Side-chain substitutions in a nanobody against an Asp23/Gls24 family protein

The target was an Asp23/Gls24 family envelope stress response protein from Nocardiopsaceae, possibly a single domain of it.

Target sequence: MAAADGDPGEVARRLVREAERFPDVVELSSGGFGTLTTPVPGGRVLGVAVRDDSVEVGVVVRFGRPLPEIAAELRRGLTPVAGGRTVHVSVEDVVAGLRDGARTGG

Starting nanobody, numbered sequentially along the chain: EVQLAESGGGLVEPGGSLRLSCAASGRPVSEVIMGWGRQAPGKQRELVATITRKGTELYVDSVKGRFTISRDNAKNTVYLQMNSLKPEDTAVYYCNAYEVSPSGPDGDSWGQGTQVTVSS

Modelled complex:
């Protein structure tokens, strides 16, 4: 534990920022039971659960590419900022791409 | 683990229809992201359709309007209704289940496949 003011919270915020850079990722997701969160002073970081040896990162992704490929790319890209923890990626939902989902009224 | 068994493939003329079934066990189909992929000879497997846990149906452009994915939770079965079939739809069709494990690698399960042949 290196950071004085909540190393898990700092790791969680960094993971969110890095995950949001992936083109396939629409948003972070706290999961169906709201459990993929990390407590911080004043609230929670949504979409990441930081554990002793691992992190779980929940995402909503765009439809198009195989989910295991997206998950693997996220895992690789997030590992450097996971503080030595194993990264598990949860694809919580899949949505239409921007072309399909950008129009009003569907 | 999720186990998947496809059925319903066959030989059909262009413009015809087939309905594929995917019987699942191990997890309720409503709790995993279910889908269909296909692989034509000499090509990589490609996505065809996905049904999310919430029931949202998603399709690749080449099958939109012709194929419908659906789910029967009571039978733990996912279907692919294929209408207006074209020779380019000829492939082995595979059922897919994607399940996230919170304590290990994600589950990505595929069935053994069912052959669909569209021939004039």
């Amino acid at each position: 534990m290196a950071a004085a003011d909540g190393d898990p919270g700092e790791v969680a915020r960094r993971l969110v920022r890095e995950a949001e850079r992936f083109p396939d990722v629409v948003e972070l997701s706290s999961g169906g039971f709201g459990t993929l969160t990390t407590p911080v002073p004043g609230g929670r970081v949504l979409g990441v659960a930081v554990r002793d040896d691992s992190v779980e990162v929940g995402v909503v992704v765009r439809f198009g590419r195989p989910l295991p490929e997206i998950a693997a790319e996220l895992r690789r890209g997030l590992t450097p900022v996971a503080g030595g923890r194993t990264v598990h990626v949860s694809v919580e939902d899949v949505v239409a791409g921007l072309r399909d989902g950008a129009r009003t009224g569907g | 683990e999720v186990q998947l068994a496809e059925s319903g493939g066959g030989l059909v003329e262009p413009g015809g229809s087939l309905r594929l079934s995917c019987a699942a066990s191990g997890r309720p189909v409503s709790e995993v992201i279910m889908g269909w992929g296909r692989q034509a000879p000499g090509k990589q497997r490609e996505l065809v359709a996905t049904i999310t846990r919430k029931g949202t149906e998603l399709y690749v452009d080449s099958v939109k309007g012709r194929f419908t994915i659906s789910r029967d939770n009571a039978k733990n079965t996912v279907y692919l209704q294929m209408n207006s079939l074209k020779p380019e739809d000829t492939a082995v069709y595979y059922c897919n289940a994607y399940e996230v494990s919170p304590s290990g690698p994600d589950g990505d399960s595929w069935g053994q496949g069912t052959q669909v042949t569209v021939s004039s």

Every structure and every effect on binding described here came from computation rather than experiment.

The first candidate changed the binder's Thr50 to Leu, Tyr59 to Phe and Tyr98 to Ile. Thr50 had rested against the target's Phe63, which Tyr59 only grazed, while Tyr98 had covered the target's Leu67, Pro68 and Val91. Together, the substitutions were predicted to impair binding severely. No reliable complex emerged, so the damage could not be traced to any one of them. The starting design remained the parent, the best design so far and the basis for the next candidate.

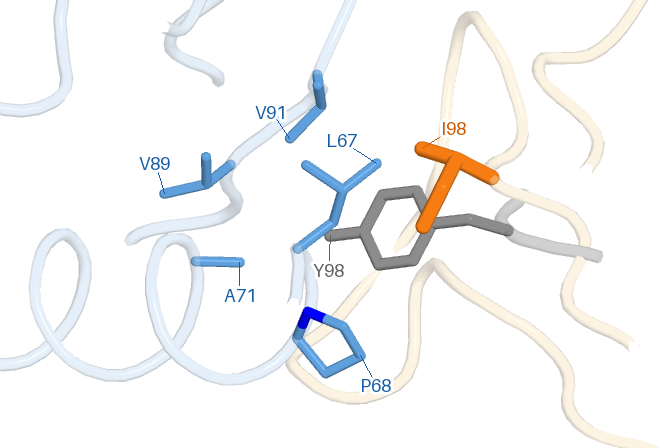
Tyr98 to Ile near the target's Leu67, Pro68 and Val91, with the old side chain gray, the new one orange and target residues blue. Throughout, dashed lines are the polar contacts of just the one model drawn; the discussion ignores those that don't recur across predictions.

The next candidate changed only Tyr98 to Trp, enlarging the ring that lay on the target's Leu67, Pro68 and Val91. Following this substitution, the binder was expected to bind less tightly. Tryptophan kept those contacts and also reached the target's Ala71. The added contact did not explain the loss, although the larger ring may have fitted less comfortably.

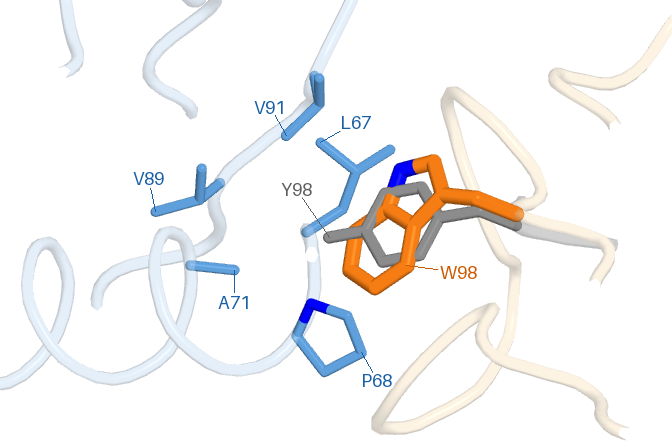
Tyr98 to Trp beside the target's Leu67, Pro68, Ala71 and Val91.

In the binder's CDR2, Leu58 to Tyr replaced a side chain nestled against the target's Phe63, Val94, Val95 and Ala96. The predicted effect was much weaker binding. The binder could not be placed with confidence, perhaps because a long, rigid ring was too bulky for this nonpolar patch.

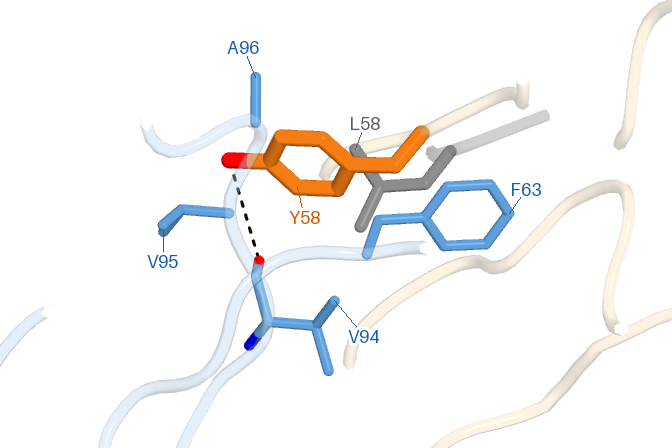
Leu58 to Tyr among the target's Phe63, Val94, Val95 and Ala96.

Another candidate combined Lys54 to Gln, Val100 to Ala and Pro102 to Phe. Lys54 had formed a salt bridge with the target's Asp93, Val100 had leaned on its Val91, and Pro102 had brushed its Glu56. In the model, this variant behaved as a compromised binder. Gln54 scarcely reached Asp93, and Ala100 lay against the target's Ser90. Phe102 met the target's Glu56, His88 and Ser90 and made a backbone hydrogen bond to His88. These gains apparently failed to repay the lost charge pair and Val91 contact, though the individual effects were not separated.

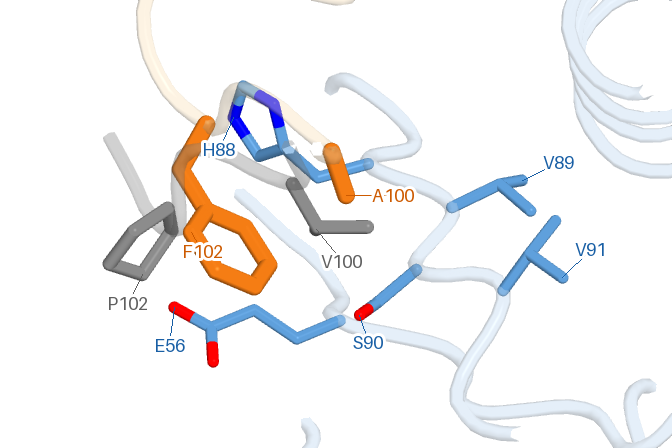
Val100 to Ala and Pro102 to Phe near the target's Glu56, His88, Ser90 and Val91.

Leu58 to Phe was then joined with Val100 to Gln and Asp106 to Asn. Leu58 had occupied the target's patch around Phe63, Val100 had contacted its Val91, and Asp106 had skimmed its Val89. With these in place, the binder was predicted to bind far worse. No dependable structure resulted. A ring at position 58 was again a suspect, but so was the polar glutamine replacing a nonpolar contact.

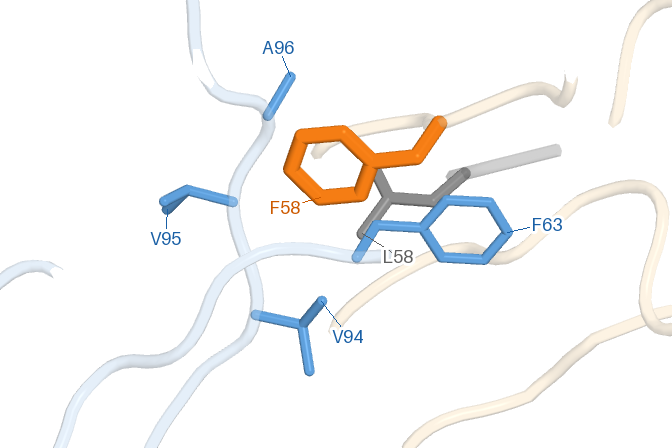
Leu58 to Phe beside the target's Phe63, Val94, Val95 and Ala96.

The next set was Thr50 to Trp, Ser103 to Gly and Asp108 to Glu. The original residues had lain on the target's Phe63, at the edge of its His88 and against its Pro68, respectively. When these substitutions were made, computed binding went down sharply. The binding geometry was left uncertain. Crowding by tryptophan in a threonine's place was one possible cause.

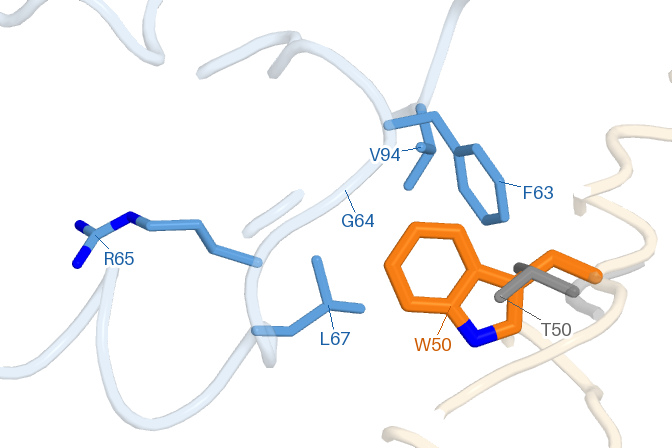
Thr50 to Trp near the target's Phe63, Arg65, Leu67 and Val94.

Arg53 to Lys altered a CDR2 residue that had both formed a salt bridge with the target's Glu92 and hydrogen-bonded to its backbone. Introduced into the parent, it impaired predicted binding. Lysine kept the salt bridge but not the backbone bond, and the binder's Leu47 lost contact with the target's Arg65. Arginine's broad guanidinium group probably engaged side chain and backbone together more readily than a single amine could.

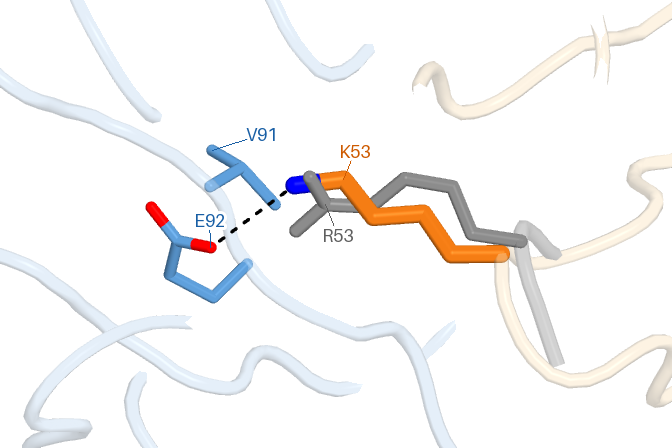
Arg53 to Lys beside the target's Val91 and Glu92.

Ile33 to Leu, Leu58 to Ile and Asp108 to Gly came next. Ile33, in CDR1, had pressed against the target's Leu67 and Val94, Leu58 against its patch around Phe63, and Asp108 against its Pro68. Following these substitutions, the binder was expected to bind far less tightly. No credible arrangement was found. Altered branching at the nonpolar positions or the loss of the aspartate side chain could have been responsible.

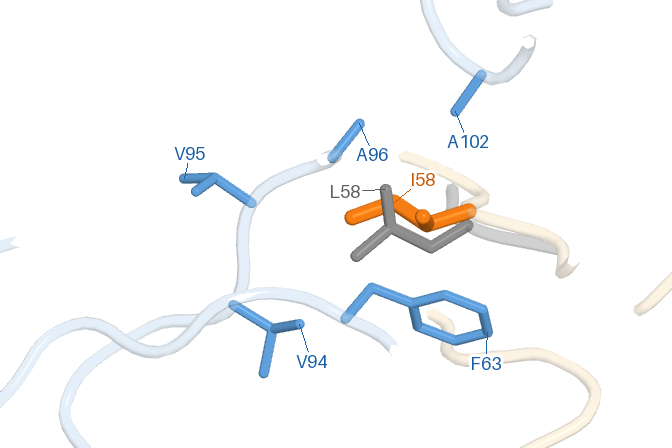
Leu58 to Ile near the target's Phe63, Val94, Val95 and Ala96.

A further candidate carried Leu58 to Ala, Tyr59 to Arg and Tyr98 to Arg. Leu58 and, faintly, Tyr59 had touched the target's Phe63 region, and Tyr98 had covered its Leu67, Pro68 and Val91. The likely effect, by computation, was much weaker binding. The complex could not be modelled reliably. Placing charged arginines beside nonpolar surfaces may have been costly, and the alanine could not be judged separately.

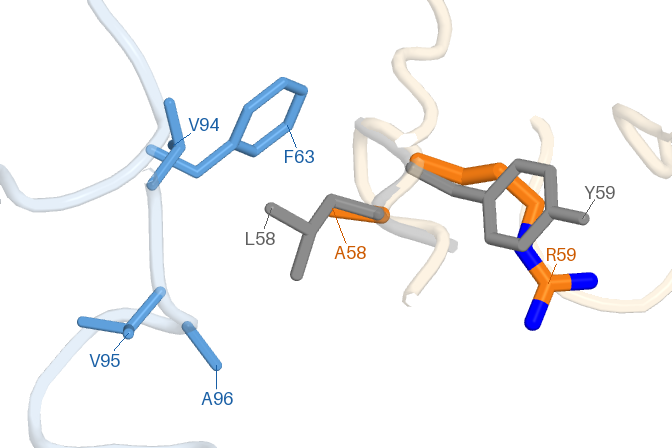
Leu58 to Ala and Tyr59 to Arg, overlaid on the parent's pose, near the target's Phe63, Val94 and Val95.

Tyr98 to Ile returned alongside Gly104 to Ser and Asp108 to Thr, all in CDR3. Tyr98 had spanned the target's Leu67, Pro68 and Val91, Gly104 had grazed its His88, and Asp108 had met its Pro68. This variant behaved as a poorer binder in the prediction. The binder shifted, Ile98 no longer reached Val91, Thr108 only brushed Pro68, and Ser104 held no stable contact. The binder's Val100 gained a backbone hydrogen bond with Val91, and its Pro102 settled on the target's Glu56 and His88, but these evidently did not offset the losses.

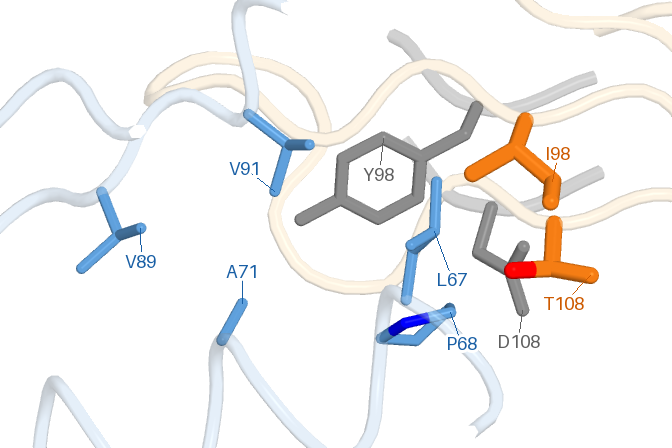
Tyr98 to Ile and Asp108 to Thr near the target's Leu67, Pro68 and Val91.

Ile33 to Met was tried alone, at the position touching the target's Leu67 and Val94. With methionine in place, the binder was predicted to bind much worse. Its placement became unreliable, suggesting that isoleucine's compact, β-branched shape mattered beyond its hydrophobicity.

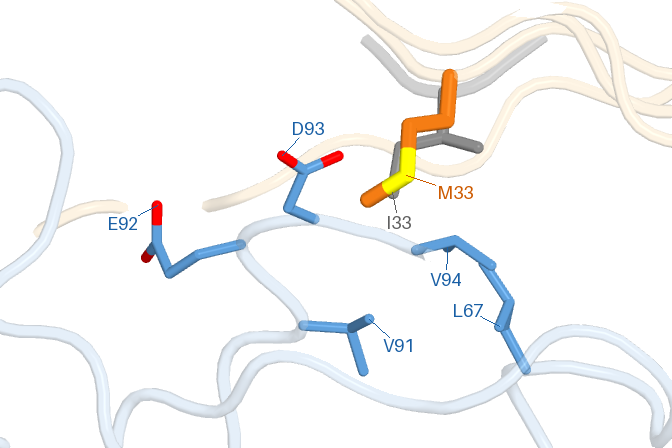
Ile33 to Met near the target's Leu67, Val91 and Val94.

Tyr98 to Phe removed only the hydroxyl from the ring covering the target's Leu67, Pro68 and Val91. When this was done, modelled binding went down. The ring kept the same partners, but the binder moved and its Leu47 left the target's Arg65. The contacts revealed no direct role for the hydroxyl.

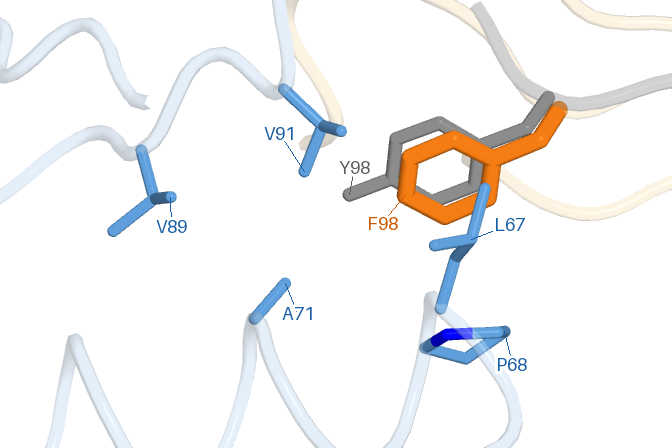
Tyr98 to Phe against the target's Leu67, Pro68 and Val91.

Thr50 to Asp put a negative charge where threonine had rested on the target's Phe63. Introduced on its own, it was predicted to impair binding greatly. No trustworthy complex was obtained, plausibly because a carboxylate is costly to strip of water against a nonpolar ring.

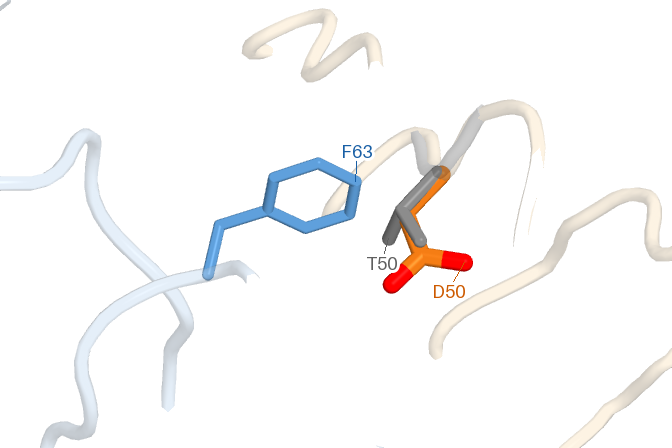
Thr50 to Asp, overlaid on the parent's pose, beside the target's Phe63.

Asp106 to Asn, also alone, neutralized a CDR3 residue that had made only glancing contact with the target's Val89. Following this substitution, the binder was expected to bind more tightly, and it became the new parent. The pose shifted, leaving Asn106 lightly touching the target's Pro68. Hydrogen bonds appeared between the backbones of the binder's Val100 and the target's Val91, from the binder's Ser101 to the target's Ser90, and between the binder's Pro105 backbone and the target's Arg75. The benefit therefore seemed indirect: without the charge, the loop may have settled better along the target's strand.

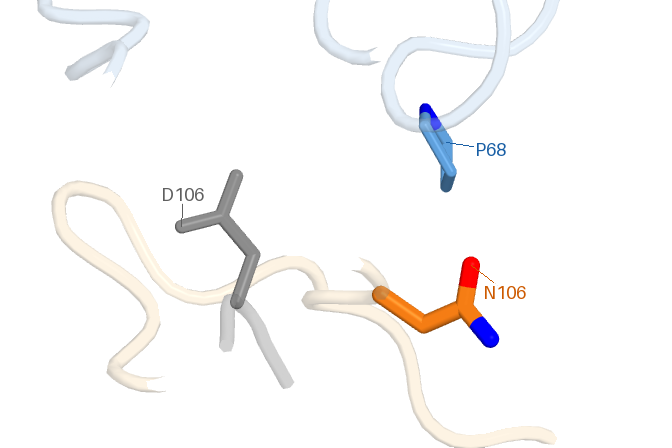
Asp106 to Asn near the target's Pro68, with the earlier binder overlaid on the candidate's pose.

On this parent, Leu58 to Ile changed the branching of the side chain facing the target's Phe63, Val94, Val95 and Ala96. The predicted effect was far weaker binding. Isoleucine retained all those partners, while the binder's Val60 lost touch with Phe63. That small difference hardly explained so large a drop, though branching next to the backbone may have disturbed the local fit.

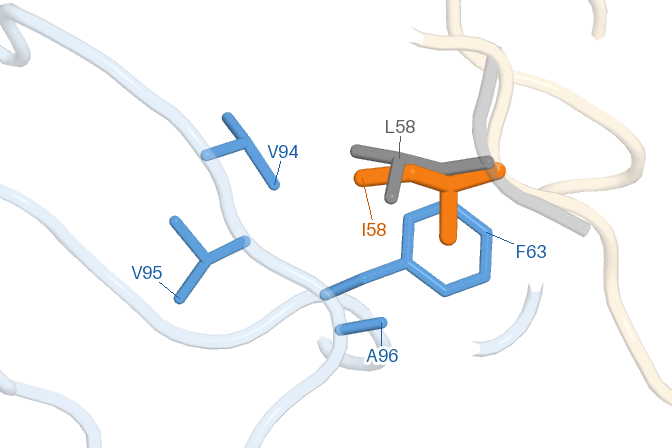
Leu58 to Ile among the target's Phe63, Val94, Val95 and Ala96.

The same parent then received Leu58 to Ala, Tyr59 to Gly and Tyr98 to Phe. Leu58 had contacted the target's Phe63 and Val94 through Ala96, Tyr59 had grazed Phe63, and Tyr98 had covered the target's Leu67, Pro68 and Val91. This variant behaved as an improved binder in the model and became the parent. Ala58 kept leucine's partners except Ala96, Gly59 still skimmed Phe63, and Phe98 preserved the ring's contacts. The binder's Ile33 gained the target's Val91, and its Thr52 now lay against and hydrogen-bonded to the target's Asp93. Lost were the binder's hydrogen bonds from Arg53 to the target's Glu92 backbone and from Pro105 to its Arg75, along with a Val100 contact with Glu92. Smaller side chains may have let CDR2 sit closer, but no single substitution could be credited, particularly as Phe98 alone had lowered predicted binding in the starting design.

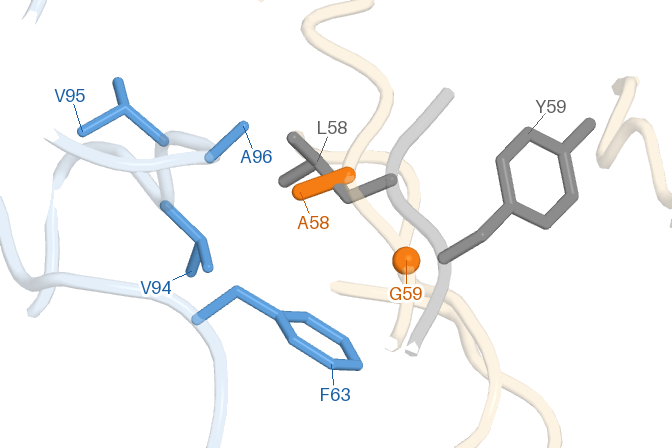
Leu58 to Ala and Tyr59 to Gly near the target's Phe63, Val94 and Val95.

Phe98 to Met exchanged the ring on the target's Leu67, Pro68 and Val91 for a flexible chain. With it in place, the binder was predicted to bind far worse. Methionine reached only Leu67, and the binder's Val100 picked up contacts with Leu67 and Pro68. A flat ring probably bridged the target's helix and strand in a way this slender chain could not.

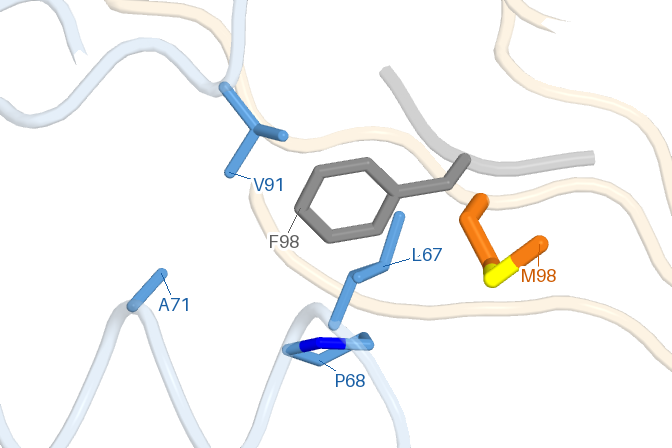
Phe98 to Met near the target's Leu67, Pro68 and Val91.

Ile33 to Met was next combined with Ser101 to His and Pro102 to Asp. Ile33 had been lying against the target's Leu67 and Val91, Ser101 had brushed its Glu56, Val89 and Ser90, and Pro102 had skimmed Val89. When these substitutions were made, computed binding fell steeply. No convincing complex emerged, in keeping with the earlier result for Met33 alone, although the CDR3 changes may have contributed.

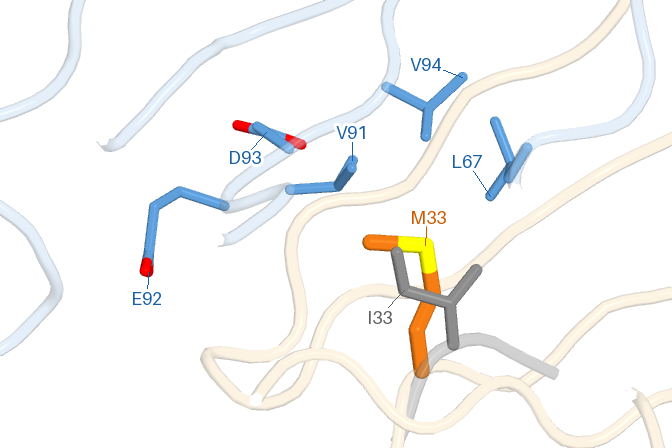
Ile33 to Met near the target's Leu67, Val91 and Val94.

The best design overall carried Leu58 to Ala, Tyr59 to Gly, Tyr98 to Phe and Asp106 to Asn. It was predicted to bind far better than the starting nanobody, and its interface was modelled with confidence.

Final sequence: EVQLAESGGGLVEPGGSLRLSCAASGRPVSEVIMGWGRQAPGKQRELVATITRKGTEAGVDSVKGRFTISRDNAKNTVYLQMNSLKPEDTAVYYCNAFEVSPSGPNGDSWGQGTQVTVSS

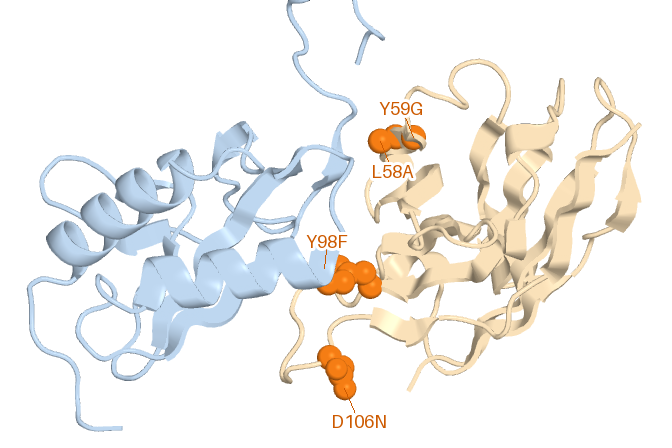
The final complex, with the target pale blue, the binder pale orange and side chains that differ from the start shown as orange spheres.

For this target, the predictions favored well-fitted nonpolar contacts flanked by polar ones. The target's Leu67, Pro68 and Val91 were best served by isoleucine at binder position 33 and a single aromatic ring at 98, with tyrosine preferred in the starting design and phenylalanine accommodated in the final combination. The patch around the target's Phe63, Val94 and Val95 suited a small, uncharged Thr50 and either Leu58 or, in that combination, Ala58 with Gly59. The target's acidic Glu92 and Asp93 were matched by the binder's Arg53 and Lys54, with its Thr52 and Thr56 also hydrogen-bonding to Asp93. In CDR3, the favored design had neutral Asn106, Asp108 against the target's Pro68, and the Val100 backbone paired with the target's Val91.

The predictions argued against methionine at binder position 33, aspartate at 50, lysine at 53, tyrosine or isoleucine at 58, and tryptophan or methionine at 98. Larger residues at 50, phenylalanine at 58, and isoleucine or arginine at 98 were also suspect, though tested only in combinations.